User: The target is a retroviral-type aspartyl protease from Chloroflexota, possibly one domain of a larger protein, and the binder is a nanobody. Where does it sit?

Target sequence: MGTFTVSLTVGNLETGATETVNALVDTGATYSMIPASVLERIGITPTRSRRLRIASGERVERQTALAFFETEGYEGEARVVFGPEGLYLLGATALEDMLLVVDPVSKRLVPEESLLT

Starting nanobody: QVQLQESGGGLVQAGGSLRLSCAASGSSSPFALMGWYRQAPGKQRELVAVIYNGYTNYADSVKGRFTISRDNAKNTVYLQMDSLRPEDTAVYYCNAADDLLGPPEYWGQGTQVTVSS

Structure prediction before any mutation:
Amino acid sequence: MGTFTVSLTVGNLETGATETVNALVDTGATYSMIPASVLERIGITPTRSRRLRIASGERVERQTALAFFETEGYEGEARVVFGPEGLYLLGATALEDMLLVVDPVSKRLVPEESLLT
Amino acid sequence: QVQLQESGGGLVQAGGSLRLSCAASGSSSPFALMGWYRQAPGKQRELVAVIYNGYTNYADSVKGRFTISRDNAKNTVYLQMDSLRPEDTAVYYCNAADDLLGPPEYWGQGTQVTVSS
């Protein structure tokens, strides 16, 4: 199984403030997760709590917001979870909105267009 | 009850090595996220390293010198610290969470690391 990281720009949809981070591409995560300190630094405040299912099956509430995402010139808007320090995840909903998919052989993000029939 | 106990701290000369251990008790399963933080007197606690599945991430100041690892059978996380410098002097804290989205993080009591020049 190949895991890989990408340079990811996360942004405040209202102000345009951004920060670029190195994020783990994790298609098993529904939402992207960015440290709360980073989101707060660019002025993103929580807009909705979501009840999310953890591995035990228990549901927990987590703070989330909508954010701008960009990697390799591809852009999107998606919900992001306010997460712990040191962990940067680029999740499935952000990838879908950016129209990107994982190529597991090359360990790269490629345009979804390559999969259309 | 989950309890984290750090060990392996001490006094070491610059250029030396130490291996920190953090044993978890009161949990029947491995934590999803484990990590190490440190705090020097008069400074804020800072991230040193995290481990999530096979993904590891380090503070820039310790990359190439410190290695985080874990032993799920012993429910223990390690920090191998090589090429120690006086600025690595701090209290080192272990941190764990059941899930990235899970309930409050658990913290150990800390172990002192002192690096003399």

Expert: The site spans target strands carrying Leu24, Met33, Leu52, Ile54, Arg62 and Leu89, and loops carrying Asp26, Ala55 and Pro84 to Leu87. Numbering runs sequentially along each chain, not by an antibody scheme. Every structure and binding outcome here is a computer prediction, with nothing measured.

User: The starting nanobody is our working design. What's the likely effect of Y55A?

Expert: Likely a large loss in binding. The binder's Tyr55, in CDR2, lies against the target's Leu24 and Leu87. Alanine leaves no reliable pose, suggesting that those leucines need a sizeable side chain covering them.

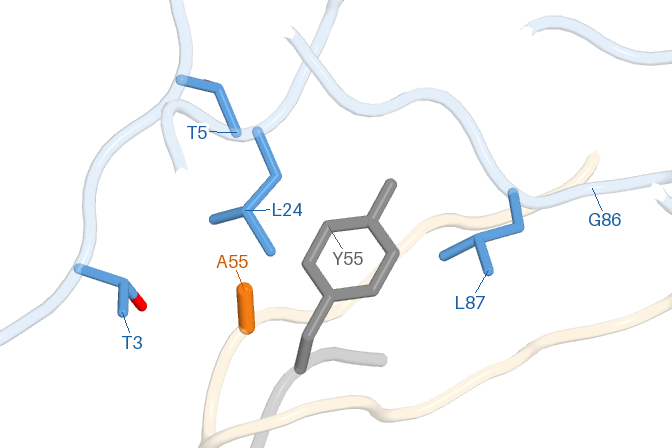
Y55A near the target's Leu24 and Leu87, with the old side chain gray, the new one orange and target residues blue. Here and below, any dashes link polar atoms that lie close in one sampled model; the text follows the consensus of the predictions, so the two can differ.

User: Is L33I/Y52W bad news for binding?

Expert: Yes, predicted binding suffers. The binder's Leu33, in CDR1, grazes the target's Pro84, while its Tyr52, in CDR2, rests on Leu87. The variant has no dependable pose. The larger ring may crowd the site, but isoleucine's different branching could also contribute.

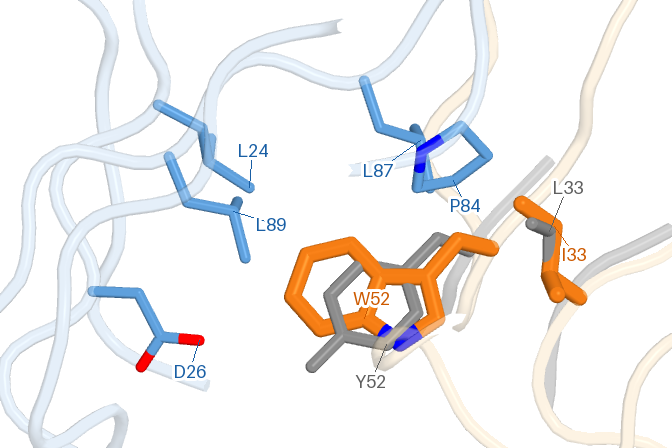
L33I/Y52W with the target's Leu24, Pro84, Leu87 and Leu89.

User: Categorise V50A/L101V: affinity-enhancing, affinity-reducing or affinity-neutral.

Expert: Strongly affinity-reducing, as modelled. The binder's Val50, in CDR2, sits on the target's Gly86. Its Leu101, in CDR3, reaches the target's Met33, Leu52 and Val81, with a backbone hydrogen bond to Arg62. Shortening both plausibly leaves hydrophobic gaps, and no convincing pose emerges.

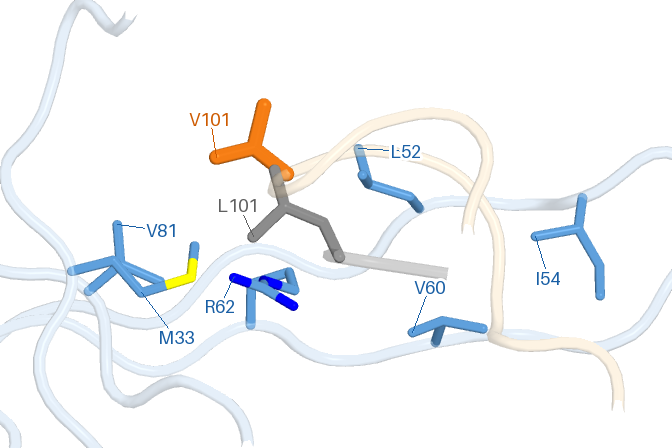
L101V beside the target's Met33, Leu52, Arg62 and Val81.

User: Suppose V50K/G102D goes in. What happens to binding?

Expert: Expected binding falls sharply, and the placement becomes uncertain. A long, charged lysine replaces the compact valine over the target's Gly86, and aspartate replaces a CDR3 glycine that skims the target's Ile54 and Arg62. Either charge could be costly to bury.

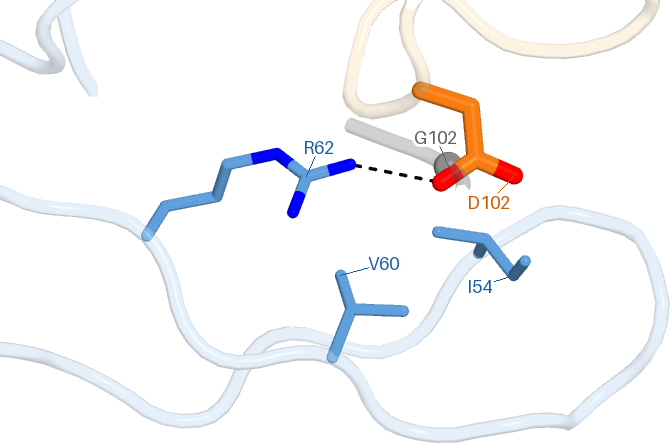
G102D near the target's Ile54, Val60 and Arg62.

User: True or false: D99Q/L100I would outperform the working design.

Expert: False, the two are predicted to roughly tie. In CDR3, Gln99 keeps Asp99's packing on the target's Ile54 but loses its hydrogen bond to the Ala55 backbone. The binder's Ile100 only brushes the target's Met33, Leu87 and Leu89, where leucine packs. These thinner contacts don't explain the tie, and neither substitution is kept.

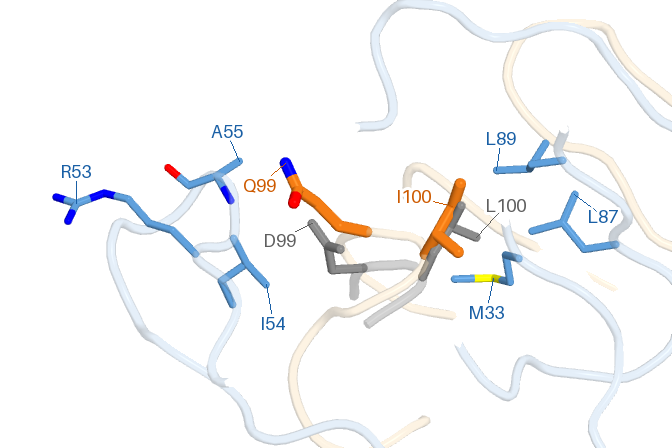
D99Q/L100I with the target's Met33, Ile54, Ala55, Leu87 and Leu89.

User: Would G102L compromise the binder's hold?

Expert: Unlikely; the modelled hold tightens. Where glycine hardly meets the target, the binder's Leu102 packs on the target's Ile54, and its neighbour Leu101 now does too. Covering that hydrophobic side chain probably explains the gain. G102L joins the working design.

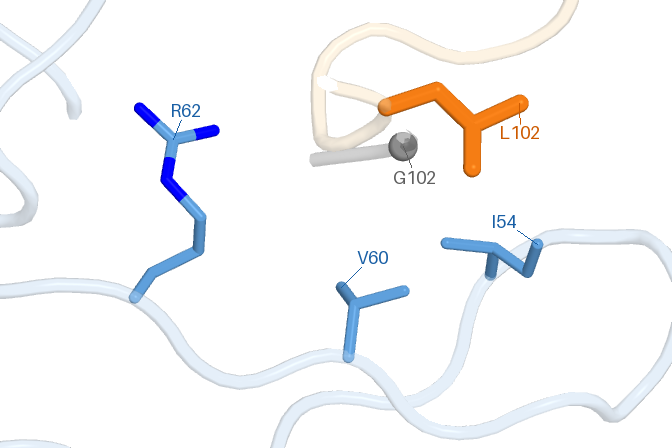
G102L beside the target's Ile54, Val60 and Arg62.

User: What's the likely effect of Y52I/D99F?

Expert: Likely a steep loss, with no trustworthy pose. In the working design, the binder's Tyr52 spans the target's Leu24, Leu87 and Leu89, which isoleucine may be too small to do. Phenylalanine also cannot make Asp99's hydrogen bond to the target's Ala55. Either could be responsible.

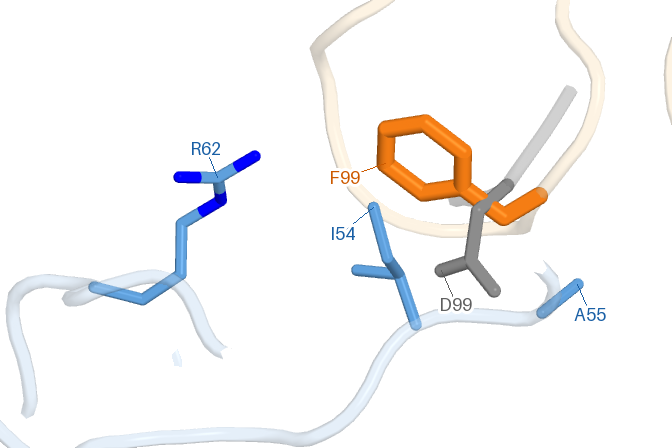
D99F near the target's Ile54, Ala55 and Arg62.

User: Is D99F/L100Y bad news for binding?

Expert: Yes, computed binding weakens. The binder's Phe99 lacks the Ala55 bond and only grazes the target's Ile54. Its Tyr100 trades the target's Leu87 for Met33 and Leu89, adding a backbone hydrogen bond to Arg62. But the pose shifts, and the binder's Leu101 comes off the target's Met33 and Leu52, so the two rings may be displacing useful packing.

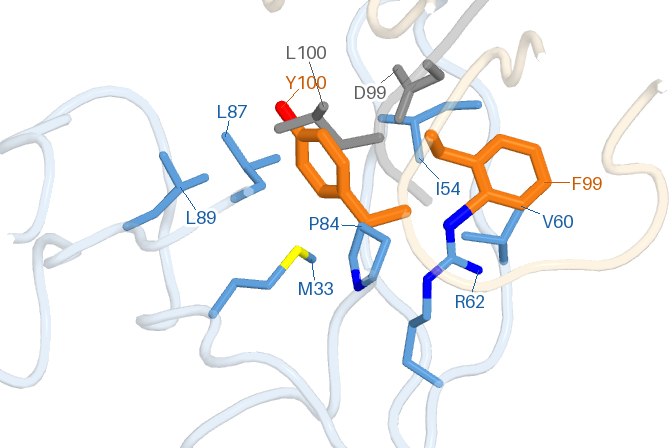
D99F/L100Y with the target's Met33, Ile54, Arg62, Leu87 and Leu89.

User: How would you categorise L100W/L101V?

Expert: Heavily affinity-reducing, by prediction. The binder's Trp100 adds the target's Ala29 and Leu89 to its Leu87 contact, and Leu102 gains Val60 and Arg62. However, the binder's Val101 keeps the target's Met33, Leu52 and Arg62 without reaching Ile54, and Asp99 loses its Ala55 bond. The extra contacts apparently cannot make up for a loop that fits differently.

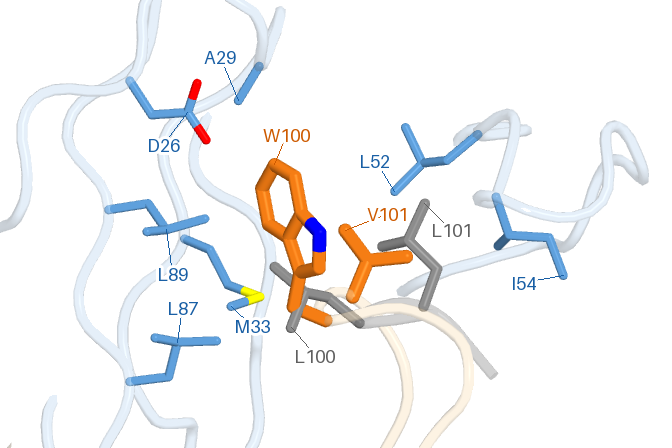
L100W/L101V with the target's Ala29, Met33, Leu52, Ile54 and Leu87.

User: What happens to binding with V50R/N57H?

Expert: Predicted binding drops substantially. The binder's Arg50 stays on the target's Gly86 and hydrogen-bonds to the Glu85 backbone. His57, also in CDR2, packs on the target's Gly86 and Tyr88 but gives up Asn57's bond to the Gly86 backbone. That lost bond or a bulky charge against this loop could account for the drop.

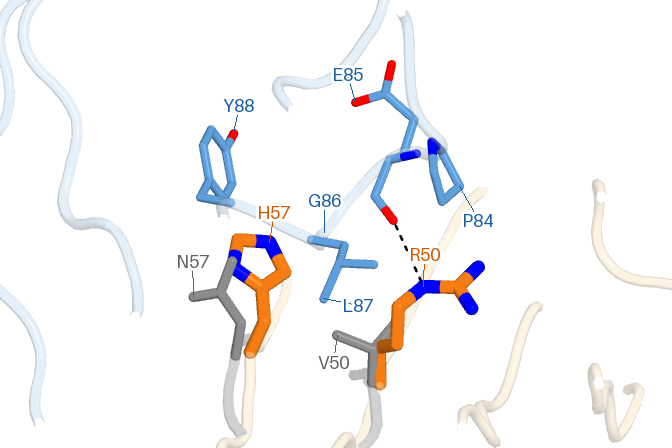
V50R/N57H beside the target's Glu85, Gly86 and Tyr88.

User: True or false: L100M/L102G would beat the working design.

Expert: False, it is expected to fall far short. The binder's Met100 extends from the target's Leu87 to Met33 and Leu89, but Gly102 abandons Ile54 and merely skims Arg62. Asp99's bond to the target's Ala55 also disappears. This fits the earlier gain from Leu102, though methionine may share the blame.

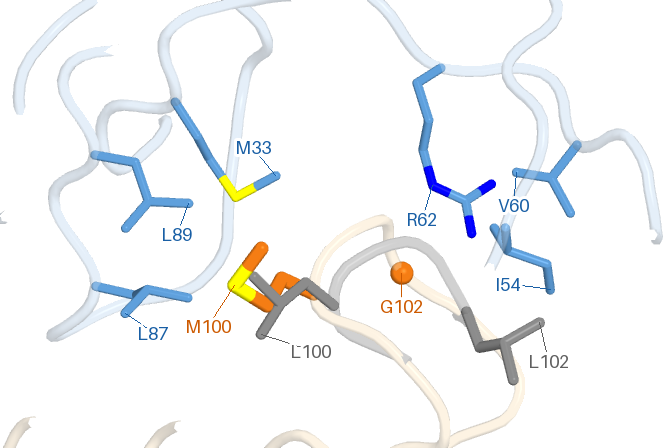
L100M/L102G with the target's Met33, Ile54, Arg62, Leu87 and Leu89.

User: Would V50D/D99S/L101M compromise the hold?

Expert: Yes, severely in the prediction, and no clear pose remains. Aspartate brings a charge to the valine's seat on the target's Gly86, serine may be too short to reach the Ala55 backbone, and flexible methionine replaces the leucine nestled among the target's Met33, Leu52 and Ile54. Their effects can't be separated.

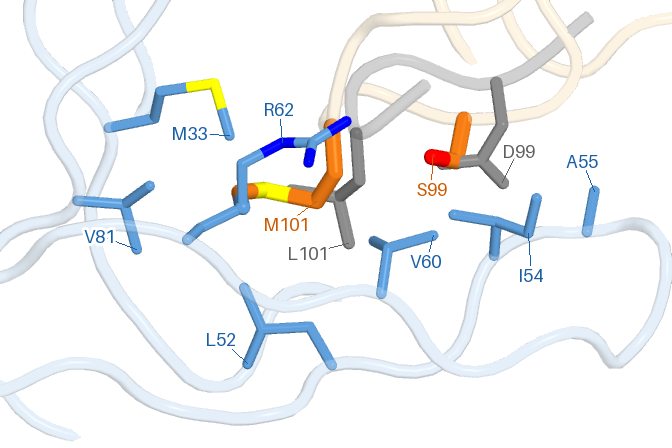
D99S/L101M near the target's Met33, Leu52, Ile54 and Ala55.

User: What's the likely effect of Y52E?

Expert: Likely a major loss, without a credible pose. This substitution alone swaps the binder's ring over the target's Leu24, Leu87 and Leu89 for a carboxylate. That presumably suits the leucines poorly, and the target's nearby Asp26 may repel it.

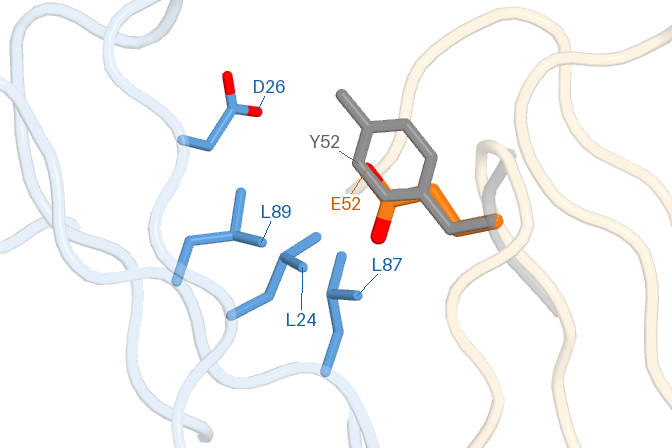
Y52E laid onto the working design's pose, with the target's Leu24, Asp26, Leu87 and Leu89.

User: Is L102F bad news?

Expert: Yes, modelled binding declines. The binder's Phe102 packs on the target's Val60 instead of Ile54. Since leucine beats both glycine and phenylalanine here, a shape that meets Ile54 seems to matter more than bulk.

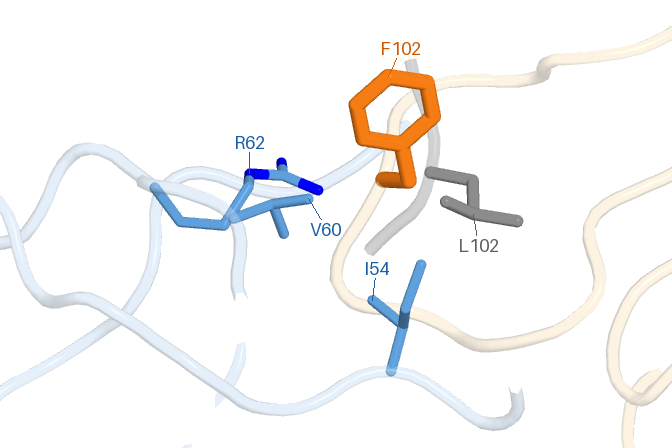
L102F beside the target's Ile54, Val60 and Arg62.

User: Categorise N53K/L100V.

Expert: Affinity-enhancing, as computed. The binder's Asn53, in CDR2, has no lasting contact, whereas Lys53 forms a salt bridge with the target's Asp26. The binder's Val100 holds the target's Leu87 and adds Met33, and Tyr55 gains a hydrogen bond to the Gly86 backbone. Charge pairing and compact packing may both help, and both substitutions are carried forward.

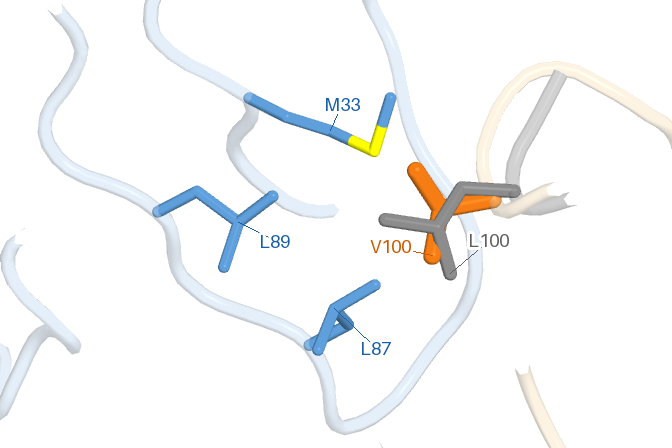
L100V near the target's Met33, Leu87 and Leu89.

User: Suppose G54D/A97Y/E105S is added. What happens?

Expert: Predicted binding increases. In CDR3, Tyr97 packs on the target's Pro84, where alanine makes no steady contact, and Leu101 gains packing on Arg62. The binder's CDR2 position 54 just grazes the target's Thr3 as either residue, and its CDR3 position 105 stays clear. An aromatic ring against proline is a plausible contributor, though it isn't tested alone. All three enter the working design.

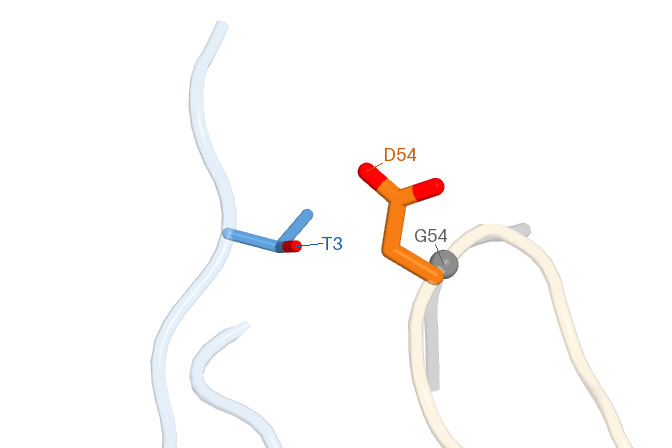
G54D beside the target's Thr3.

User: True or false: D98L/P104E would outperform the working design.

Expert: True, it is predicted to bind better. Neither CDR3 position steadily touches the target before or after, and the binder's Leu101 even loses its packing on Arg62. The contacts don't explain the gain; an effect on loop shape is only a guess. Both are kept.

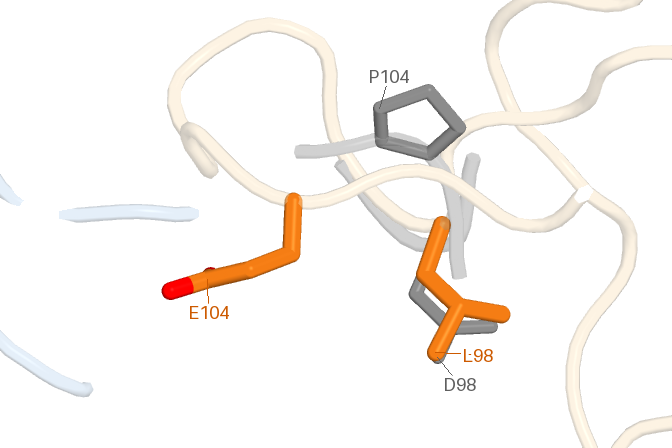
D98L/P104E, with no target residue close enough to be drawn.

User: Would Y55L/D99Y compromise the hold?

Expert: Yes, the expected hold loosens. The binder's Leu55 still covers the target's Leu24 and Leu87, but loses tyrosine's packing on Thr5 and its hydrogen bonds to the Asn22 and Gly86 backbones. The binder's Tyr99 lies along the target's Ile54, Ala55 and Ser56 without the Ala55 bond. Elsewhere, the binder's Lys53, Asn57 and Leu102 gain the target's Leu24, Tyr88 and Val60, respectively. Added packing seems not to repay the lost hydrogen bonds.

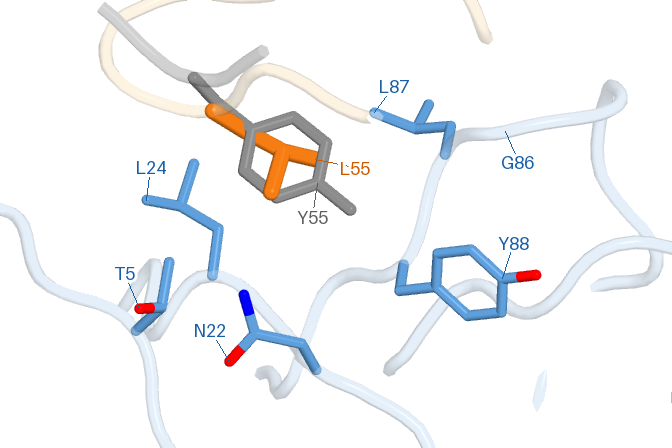
Y55L with the target's Thr5, Asn22, Leu24, Gly86 and Leu87.

User: Which design comes out best overall?

Expert: The working design from the D98L/P104E step, carrying N53K/G54D/A97Y/D98L/L100V/G102L/P104E/E105S. It is predicted to bind far better than the start, with a confidently modelled interface.

Final sequence: QVQLQESGGGLVQAGGSLRLSCAASGSSSPFALMGWYRQAPGKQRELVAVIYKDYTNYADSVKGRFTISRDNAKNTVYLQMDSLRPEDTAVYYCNAYLDVLLPESYWGQGTQVTVSS

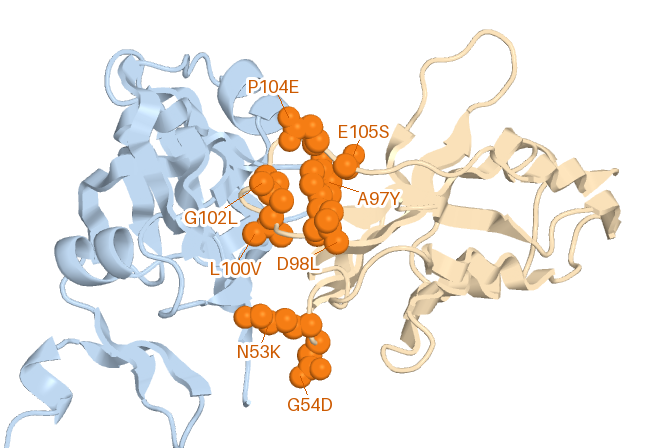
The whole final complex, with the target pale blue, the binder pale orange and side chains that differ from the start as orange spheres.

User: What does this target want from a binder?

Expert: The predictions favor hydrophobic cover for two patches, supported by polar contacts. On one, the binder's Tyr52 and Tyr55 cover the target's Leu24 and Leu87, with Tyr55 also bonding to the target's backbone. Beside them, compact Val50 and hydrogen-bonding Asn57 meet the target's Gly86, Lys53 pairs with Asp26, and Leu33 and Tyr97 rest on Pro84.

On the other, they favor aliphatic side chains in CDR3: the binder's Val100 on the target's Met33 and Leu87, Leu101 among Met33, Leu52 and Ile54, and Leu102 on Ile54. The backbones of Val100 and Leu101 bond to the target's Arg62, and Asp99 bonds to Ala55, although a variant with Gln99 ties without that bond.

They disfavor alanine at binder position 55, glutamate at 52, and glycine or phenylalanine at 102. Charges at 50, aromatic rings at 99 or 100, and valine or methionine at 101 also look best avoided, though that evidence comes only from combined substitutions.